The starting design was a 79-residue helical minibinder that lay with its first and fourth helices against the target, a DUF3052 domain-containing protein from Bacteroidota. All structures and binding outcomes described here were computed, not measured.

Target sequence: MKTLLEKLNYKGQSRIAVINSEKNFNLASSKEVKGIQIDNEIDQRFPYGFMMIFVKGLKDVEKYTPLALHNLTTDGVLWFCYPKKTSSNFSADIDRDHGWKALNEMDFYGIRMVSVDDDWSALRFRNKKFIKSTSDRFPK

Starting design: MEEFRKKLKRYIKLYFSFSGLSPKIVEKLIDKIIESLEKGESEEEMVKELKKILPGFPDHHIEFLVMMAYSKYEKYLKQ

Structure prediction before any mutation:
């Protein structure tokens, strides 16, 4: 069984960003994150190779997209996490295919979706220059 | 070109709002970026020139600015 970090394509980065998460969010066990610096705010002087950005609606996407893209390494691992439609605790006006205009304007498209927990889905974004075909992205 | 300048200015303000750039510096950046785009200079040459305008800025911020500007210019030319 894959851990959440494995599902999120974590590649051993020593410093990562997890932004705007709920206080009870647990990315991994204490053992799995040993030796990993996890920032809950973007350090503008550090280019991150792995980011998770939690968003609850279009305004969050617009707010966090500049911070994320401005501080991401080339082809770094970028996840935007949003509430599932089935969540009893949260709701949002975004889904796999809708609400990502701020990212799409910068040529970033969703390429893979995973379940984070009962409330949250994660959508991985990549720049189109690393995506082989429009059939490999959302929306197509 | 005036519409491209307005678009470029909007993205610079959006992405560098946290950097505290003065309006004067923003206009200087835009002038240099447009000059370099029209001359067909490489992204690497532009990075070097923009570092002179923004000394002490992280390299990845300047590299992002150049990449974004060239990407938007390419789309503008295809319209």
């Amino acid at each position: 069984m894959k851990t959440l970090l494995e599902k999120l394509n974590y590649k051993g980065q020593s410093r990562i960003a997890v932004i705007n998460s709920e206080k009870n969010f647990n990315l991994a066990s204490s053992k799995e994150v040993k030796g990993i610096q996890i920032d809950n705010e973007i350090d503008q002087r550090f280019p991150y190779g792995f980011m998770m950005i939690f968003v609850k609606g279009l305004k969050d996407v617009e707010k966090y997209t500049p911070l994320a893209l401005h501080n991401l390494t080339t082809d770094g691992v970028l996840w935007f996490c949003y509430p599932k439609k089935t969540s009893s605790n949260f709701s949002a006006d975004i889904d796999r295919d809708h609400g990502w205009k701020a990212l799409n304007e910068m040529d970033f498209y969703g390429i893979r979706m995973v379940s984070v927990d009962d409330d949250w889905s994660a959508l991985r974004f990549r720049n189109k220059k690393f995506i082989k075909s429009t059939s490999d992205r959302f929306p197509k | 070109m005036e519409e491209f300048r307005k678009k470029l200015k909007r993205y610079i303000k959006l992405y560098f709002s946290f950097s505290g750039l003065s309006p004067k510096i923003v206009e200087k950046l835009i002038d240099k970026i447009i000059e370099s785009l029209e001359k067909g200079e490489s992204e690497e040459e532009m990075v070097k020139e923009l570092k002179k305008i923004l000394p002490g800025f992280p390299d990845h911020h300047i590299e992002f600015l150049v990449m974004m500007a060239y990407s938007k210019y390419e789309k503008y030319l295809k319209q």

From binder helix 1, Tyr11, Leu14, Tyr15 and Phe16 covered a surface formed by the target's Pro66, His70, Glu105 and Met106. On helix 4, His60 and His61 met the target around Gln44 and Asn71, Phe64 and Met68 both touched target Met106, and Ser71, Lys72 and Lys75 made polar contacts around target Glu105 and Asp107. Each design was compared with its parent, the best design up to that point. All changes were to the binder.

## Design 1: His60 to Phe

His60, on helix 4, lay along target Arg45, Phe46 and Pro47 and hydrogen-bonded to target Asn71 and the Gln44 backbone. Changing it to Phe brought a large predicted loss. The binder could not be placed with confidence, so no new contacts could be read. Phe lacks the ring nitrogens of His, which this partly polar site may need.

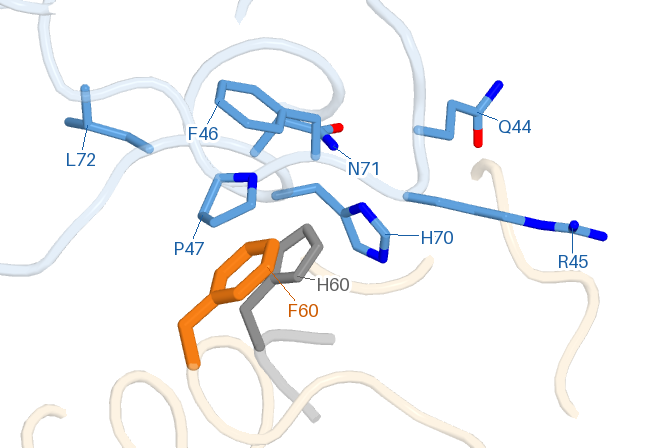
His60 to Phe near target Gln44, Pro47 and Asn71, with the old side chain gray, the new one orange and target residues blue. These views use one predicted model apiece and draw its polar contacts as dashes; some don't hold up in repeat predictions, and the text doesn't count them.

## Design 2: His61 to Gln

The neighboring His61, which touched target His70 and hydrogen-bonded to target Asn71 and the Gln44 backbone, became Gln. By the model, this design was more likely to bind, and it became the parent. Gln61 hydrogen-bonded to both the side chain and backbone of target His70. The binder shifted, bringing its Arg10 into a salt bridge with target Glu105 and its Tyr15 onto target Leu69. The flexible amide may have allowed a better seating around His70.

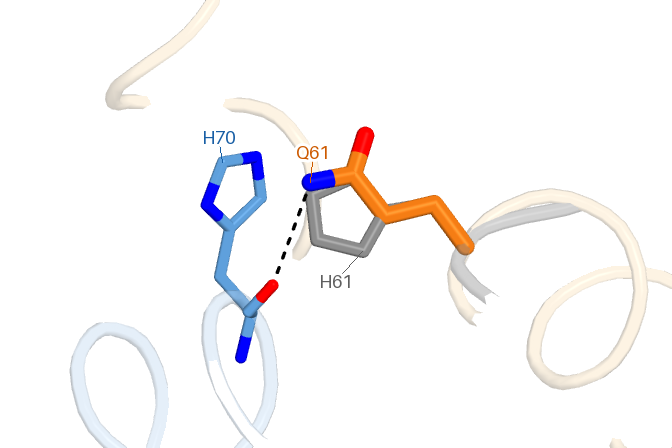
His61 to Gln beside target His70, with the old binder laid onto the new pose.

## Design 3: Phe18 to Tyr

On helix 1, Phe18 rested against target Gln44, Pro66 and Leu67. Replacing it with Tyr left predicted binding about the same, and the parent was kept. Tyr touched the same three residues, suggesting that the ring did the work and the hydroxyl added little here.

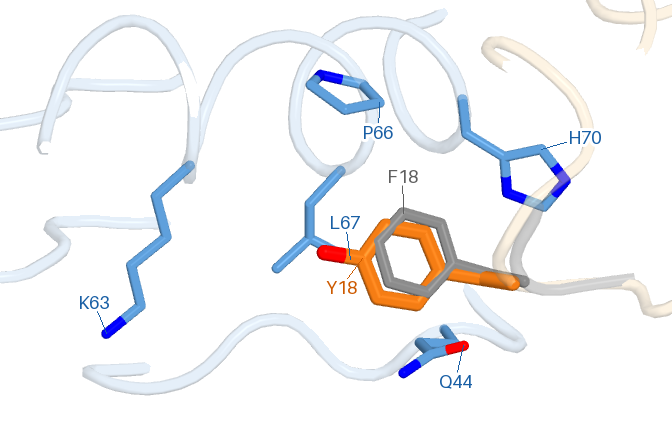
Phe18 to Tyr among target Gln44, Pro66 and Leu67.

## Design 4: Leu14 to Phe and Phe64 to Leu

Leu14, which sat on target Pro66, became Phe, while Phe64, which lay against target Met106 and Phe108, became Leu. The pair produced a large predicted loss. Phe14 spread over target Thr65, Pro66 and Met106, whereas Leu64 reached only Phe108. Crowding at one site or underfilling at the other could have been responsible.

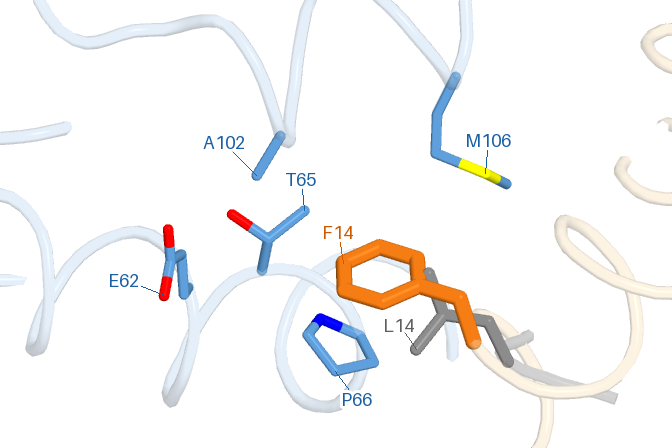
Leu14 to Phe near target Thr65, Pro66 and Met106.

## Design 5: Arg10 to Lys

Arg10, the helix 1 salt-bridge partner of target Glu105, was changed to Lys. There was no clear predicted gain or loss, so Arg stayed. Lys kept the positive charge but hardly reached Glu105, which suggests that the bridge contributed little.

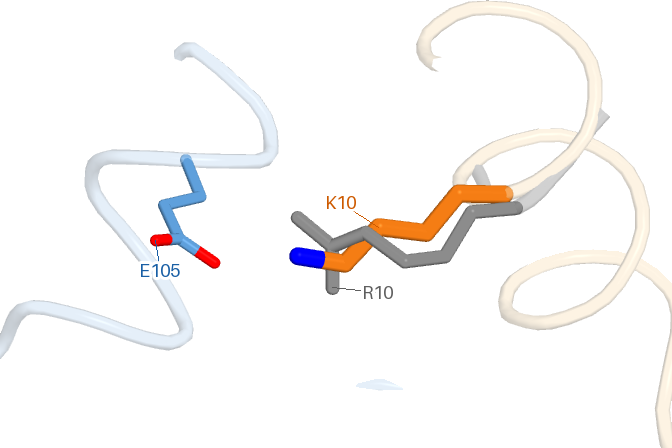
Arg10 to Lys opposite target Glu105.

## Design 6: Ser71 to Val

Ser71, on helix 4, hydrogen-bonded to target Asp107 and Lys128. Changing it to Val gave a predicted gain, and Val71 was carried forward with Gln61. Val lay against the same two residues without hydrogen bonds, and binder Lys72 also settled against Asp107, although the binder's Arg10 lost its salt bridge. A snug nonpolar contact was perhaps worth more than hydrogen bonds for which water competes.

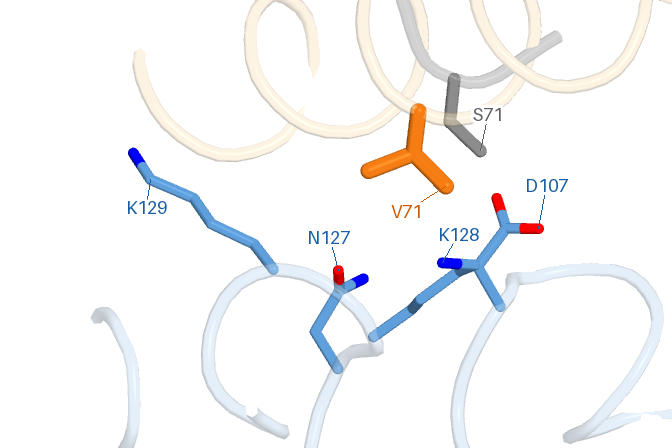
Ser71 to Val beside target Asp107 and Lys128.

## Design 7: His60 to Phe

His60 to Phe was tried again in the new parent, where His60 touched target Pro47 and hydrogen-bonded to the backbone of target His70. The model rated the result far less likely to bind. Phe lay against target Phe46, Pro47 and Asn71 but could not make the backbone bond, and binder Glu63 lost its bond to target Thr74. Ring contacts apparently could not replace these polar links.

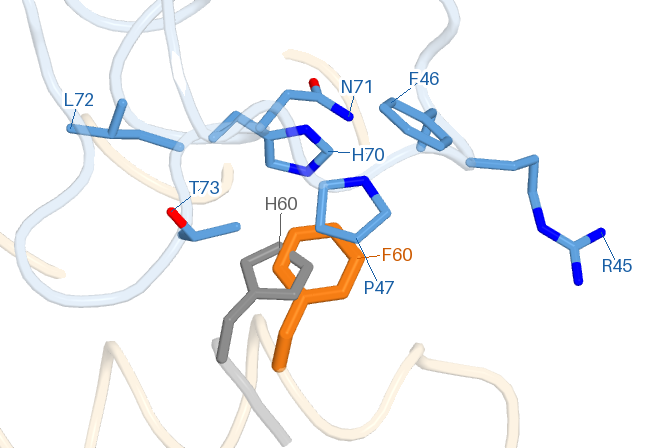
His60 to Phe near target Phe46, Pro47, His70 and Asn71.

## Design 8: Phe64 to Asn

Asn replaced Phe64, whose ring reached from helix 4 into a hydrophobic patch of target Leu69, Met106 and Phe108. A large predicted loss followed. Asn hydrogen-bonded to the target backbone at Leu69, His70 and Leu72, but no longer covered the patch, and binder Ser19 and His60 lost their bonds to target His70. The new bonds probably did not repay the lost nonpolar burial.

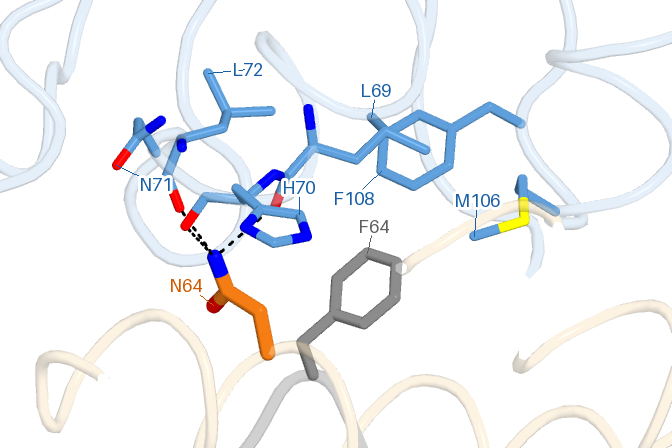
Phe64 to Asn among target Leu69, His70, Leu72, Met106 and Phe108.

## Design 9: Leu14 to Ala

Leu14, the helix 1 contact with target Pro66, was trimmed to Ala. This made the design much less likely to bind, by the model. Ala scarcely reached the proline and the other contacts held, so the position seems to need a side chain long enough to cover that nonpolar ring.

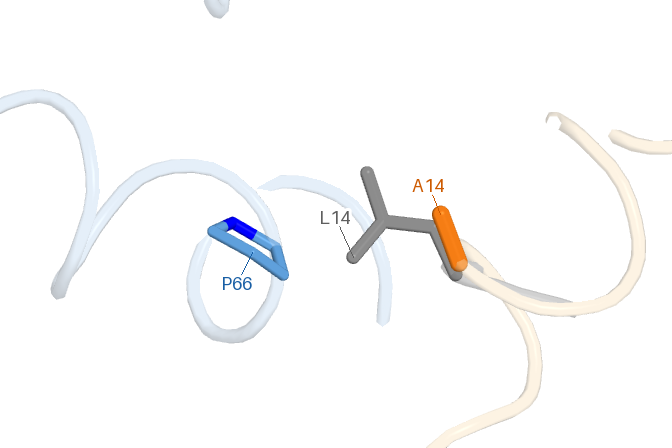
Leu14 to Ala facing target Pro66.

## Design 10: Glu63 to Thr

Binder Glu63, on helix 4, hydrogen-bonded to Thr74 in a target loop. Its change to Thr caused a large predicted loss. The new side chain only grazed Thr74, and binder Phe18 and Val71 came away from target His70 and Lys128, respectively. The cost may have come from removing the negative charge or from placing a β-branched residue in the helix.

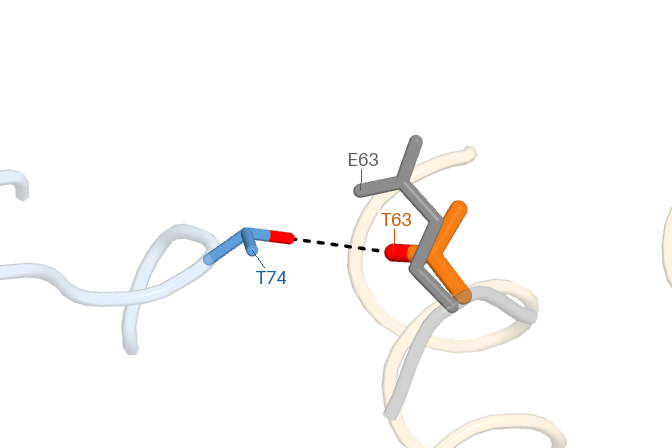
Glu63 to Thr near target Thr74.

## Design 11: His60 to Phe and Gln61 to His

His60 became Phe and Gln61 reverted to His. In the parent both hydrogen-bonded to target His70, and His60 also touched target Pro47. The predicted loss was large. The binder shifted, with Phe60 along target Arg45 through Pro47 and Asn71, and His61 bonded to the target's Gln44 backbone. Neither these two nor binder Ser19 now hydrogen-bonded to His70, a plausible cause, though the share of each change was unresolved.

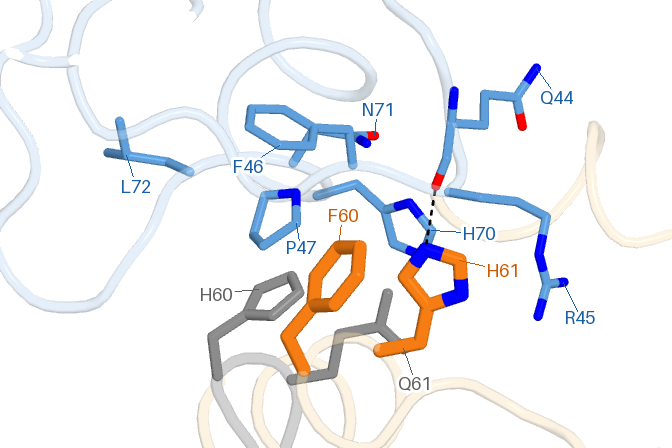
His60 to Phe and Gln61 to His near target Gln44, Pro47, His70 and Asn71.

## Design 12: Phe18 to Tyr and Ile30 to Val

Phe18, then touching target Gln44, Pro66, Leu67 and His70, became Tyr, and Ile30, on helix 2 with no lasting target contact, became Val. The design was more likely to bind, by the model, and both changes joined Gln61 and Val71 in the parent.

Tyr18 stayed on Pro66 and Leu67 and hydrogen-bonded to the backbone of target Lys63, while binder Phe16 came onto target His70. Val30 remained off the interface. The new bond may have helped, as may altered packing within the binder. However, Tyr18 alone had been neutral in an earlier parent and Val30 was not tested alone, so neither could be credited separately.

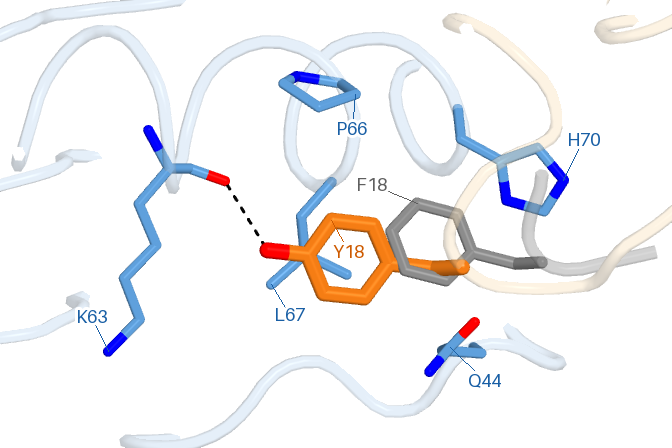
Phe18 to Tyr beside target Lys63, Pro66 and Leu67.

## Design 13: Leu14 to Ile and Met67 to Trp

Ile replaced Leu14 over target Pro66, and Trp replaced Met67, which extended from helix 4 to target Asn127, Lys129 and Phe130. Together they gave a large predicted loss. Ile14 still touched Pro66, while Trp67 exchanged Phe130 for target Asp107. Binder Tyr11 lost contact with target Glu105 and Met106, and binder Glu43 lost its salt bridge to target Lys129. Either the bulky indole or the branching of Ile could have disturbed the fit.

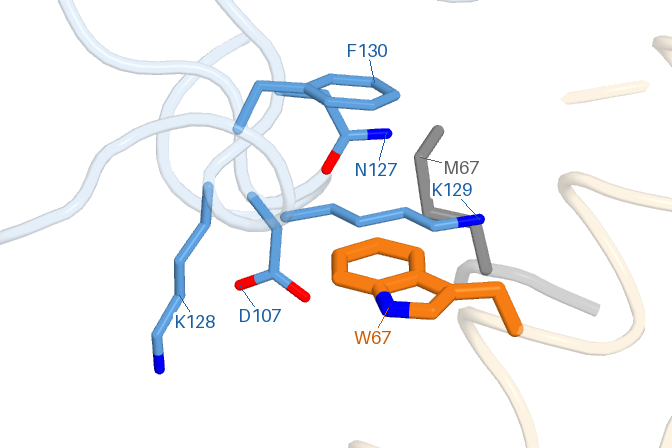
Met67 to Trp among target Asp107, Asn127, Lys129 and Phe130.

## Design 14: Tyr11 to Phe and Leu14 to Tyr

On helix 1, Tyr11, which lay on target Glu105 and Met106, became Phe, and Leu14, on target Pro66, became Tyr. By the model, binding was far less likely. Phe11 kept only Met106. Tyr14 spread across target Glu62, Thr65, Pro66 and Met106 and bonded to the Glu62 backbone, but binder Glu43 and Glu63 lost their polar links. The larger residue may have unsettled the wider interface, although the missing hydroxyl at position 11 could also have mattered.

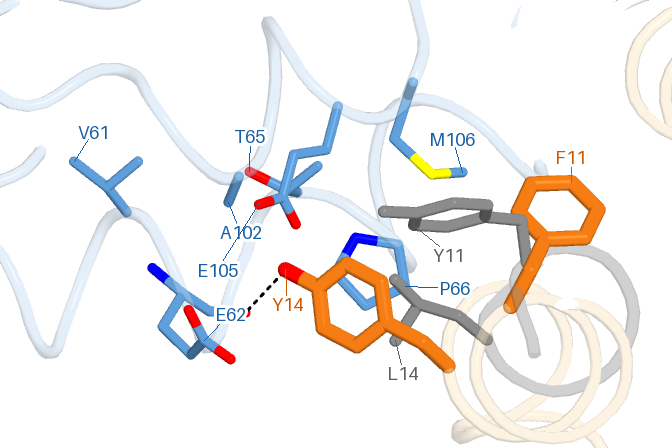
Leu14 to Tyr and Tyr11 to Phe near target Glu62, Pro66, Glu105 and Met106.

## Design 15: Tyr15 to Phe

Tyr15, on helix 1, nestled against target Leu69, His70 and Met106. Changing it to Phe removed only the hydroxyl, yet the predicted loss was large. Phe touched the same residues, while contacts along helix 4 rearranged, including loss of the bond from binder Glu63 to target Thr74. The contacts did not explain why the hydroxyl mattered so much.

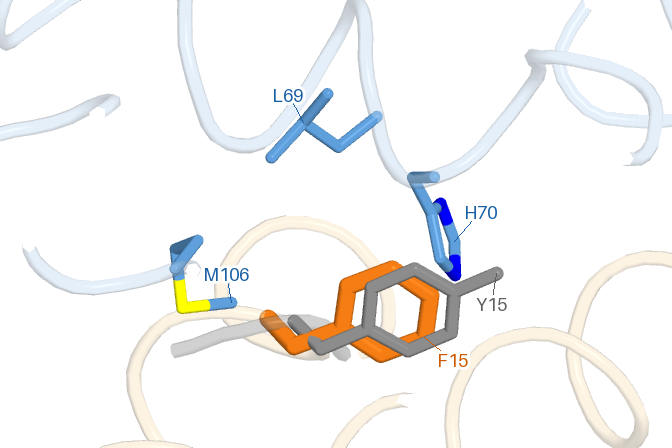
Tyr15 to Phe against target Leu69, His70 and Met106.

## Design 16: Glu63 to Asp

Binder Glu63, hydrogen-bonded to target Thr74, was shortened to Asp. The model found this design about as likely to bind as the parent, which was retained. Like Thr before it, Asp made almost no contact with Thr74. The hydrogen bond therefore seemed dispensable, leaving charge or side-chain shape as the likelier difference between the two replacements.

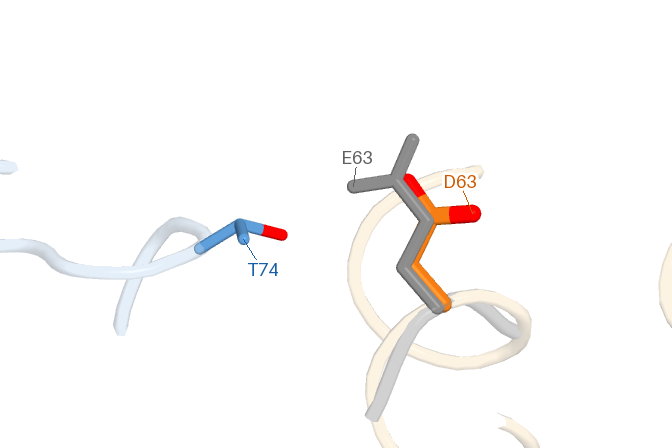
Glu63 to Asp near target Thr74.

## Design 17: Phe64 to Ala

Phe64, seated on target Leu69, Met106 and Phe108, was cut back to Ala. The outcome was a large predicted loss. Ala had no persistent contact with the target, and binder Leu14 and Tyr15 slipped off target Pro66 and Leu69, respectively. As with Asn, removing the ring probably left the hydrophobic patch unfilled, and here it appeared to unseat helix 1 as well.

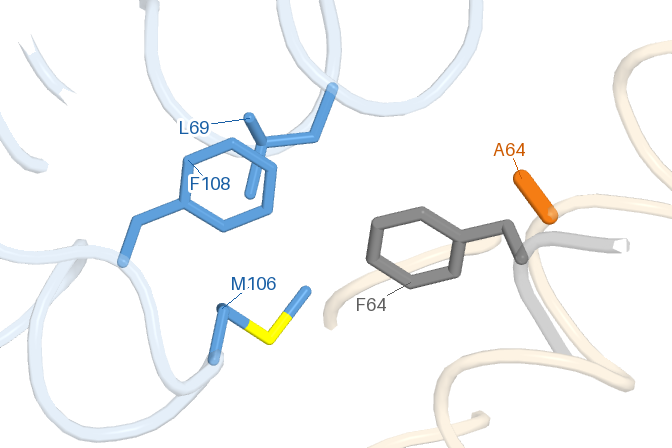
Phe64 to Ala facing target Leu69, Met106 and Phe108.

## Design 18: Leu14 to Met

Met took the place of Leu14 on target Pro66. Predicted binding was essentially unchanged, and Leu was kept. Met preserved the proline contact and also reached target Thr65 and Met106. A flexible nonpolar chain could apparently stand in for Leu, with no benefit from the extra reach.

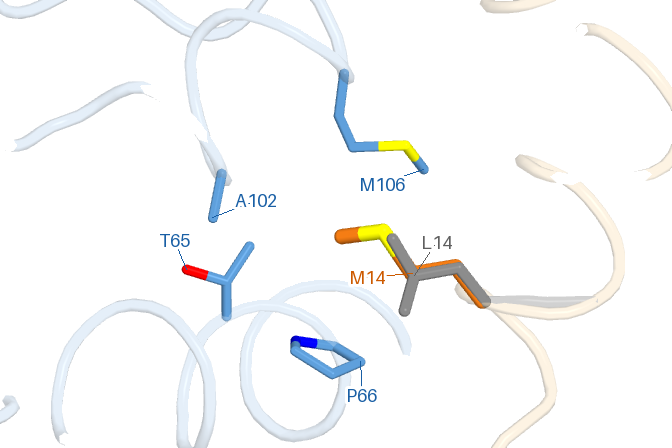
Leu14 to Met near target Thr65, Pro66 and Met106.

## The final design

Design 12 was the best overall and, by the model, far more likely to bind than the starting design. It carried Phe18 to Tyr, Ile30 to Val, His61 to Gln and Ser71 to Val, and its interface was predicted with confidence.

Final design: MEEFRKKLKRYIKLYFSYSGLSPKIVEKLVDKIIESLEKGESEEEMVKELKKILPGFPDHQIEFLVMMAYVKYEKYLKQ

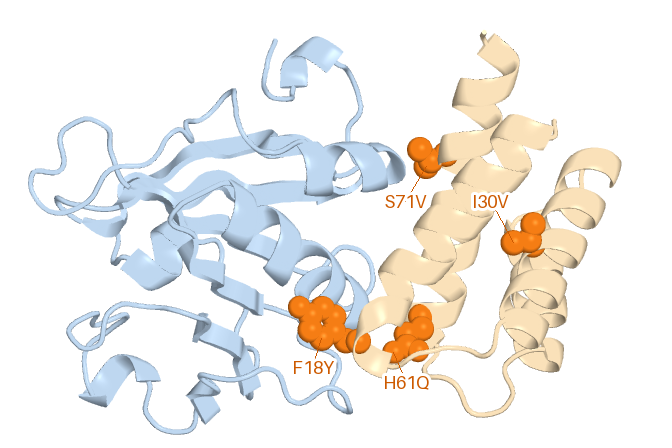
The final complex, with the target pale blue, the binder pale orange and side chains that differ from the start as orange spheres.

## What the target wants from a binder

The predictions favored nonpolar cover over target Pro66, Leu69, Met106 and Phe108. On the binder, this meant a Phe ring at position 64, Leu or Met at 14, and Tyr with its hydroxyl at 15. Beside that core, they favored hydrogen bonds to target His70 from binder His60 and Gln61. Toward the edges, they preferred an acidic residue at binder position 63 and Val over Ser at 71. Position 18 accepted Phe or Tyr, with Tyr favored when it came with Val30, and position 10 accepted Arg or Lys.

The predictions disfavored a small or polar residue at binder position 64, Ala at 14, Phe at 15 or 60, and Thr at 63. Aromatic residues or Ile at 14, Phe at 11, Leu at 64 and Trp at 67 appeared only in paired changes with predicted losses, so the case against each is less certain. Added contacts alone were a poor guide, since several designs made new ones while giving up existing ones and were predicted to bind less well.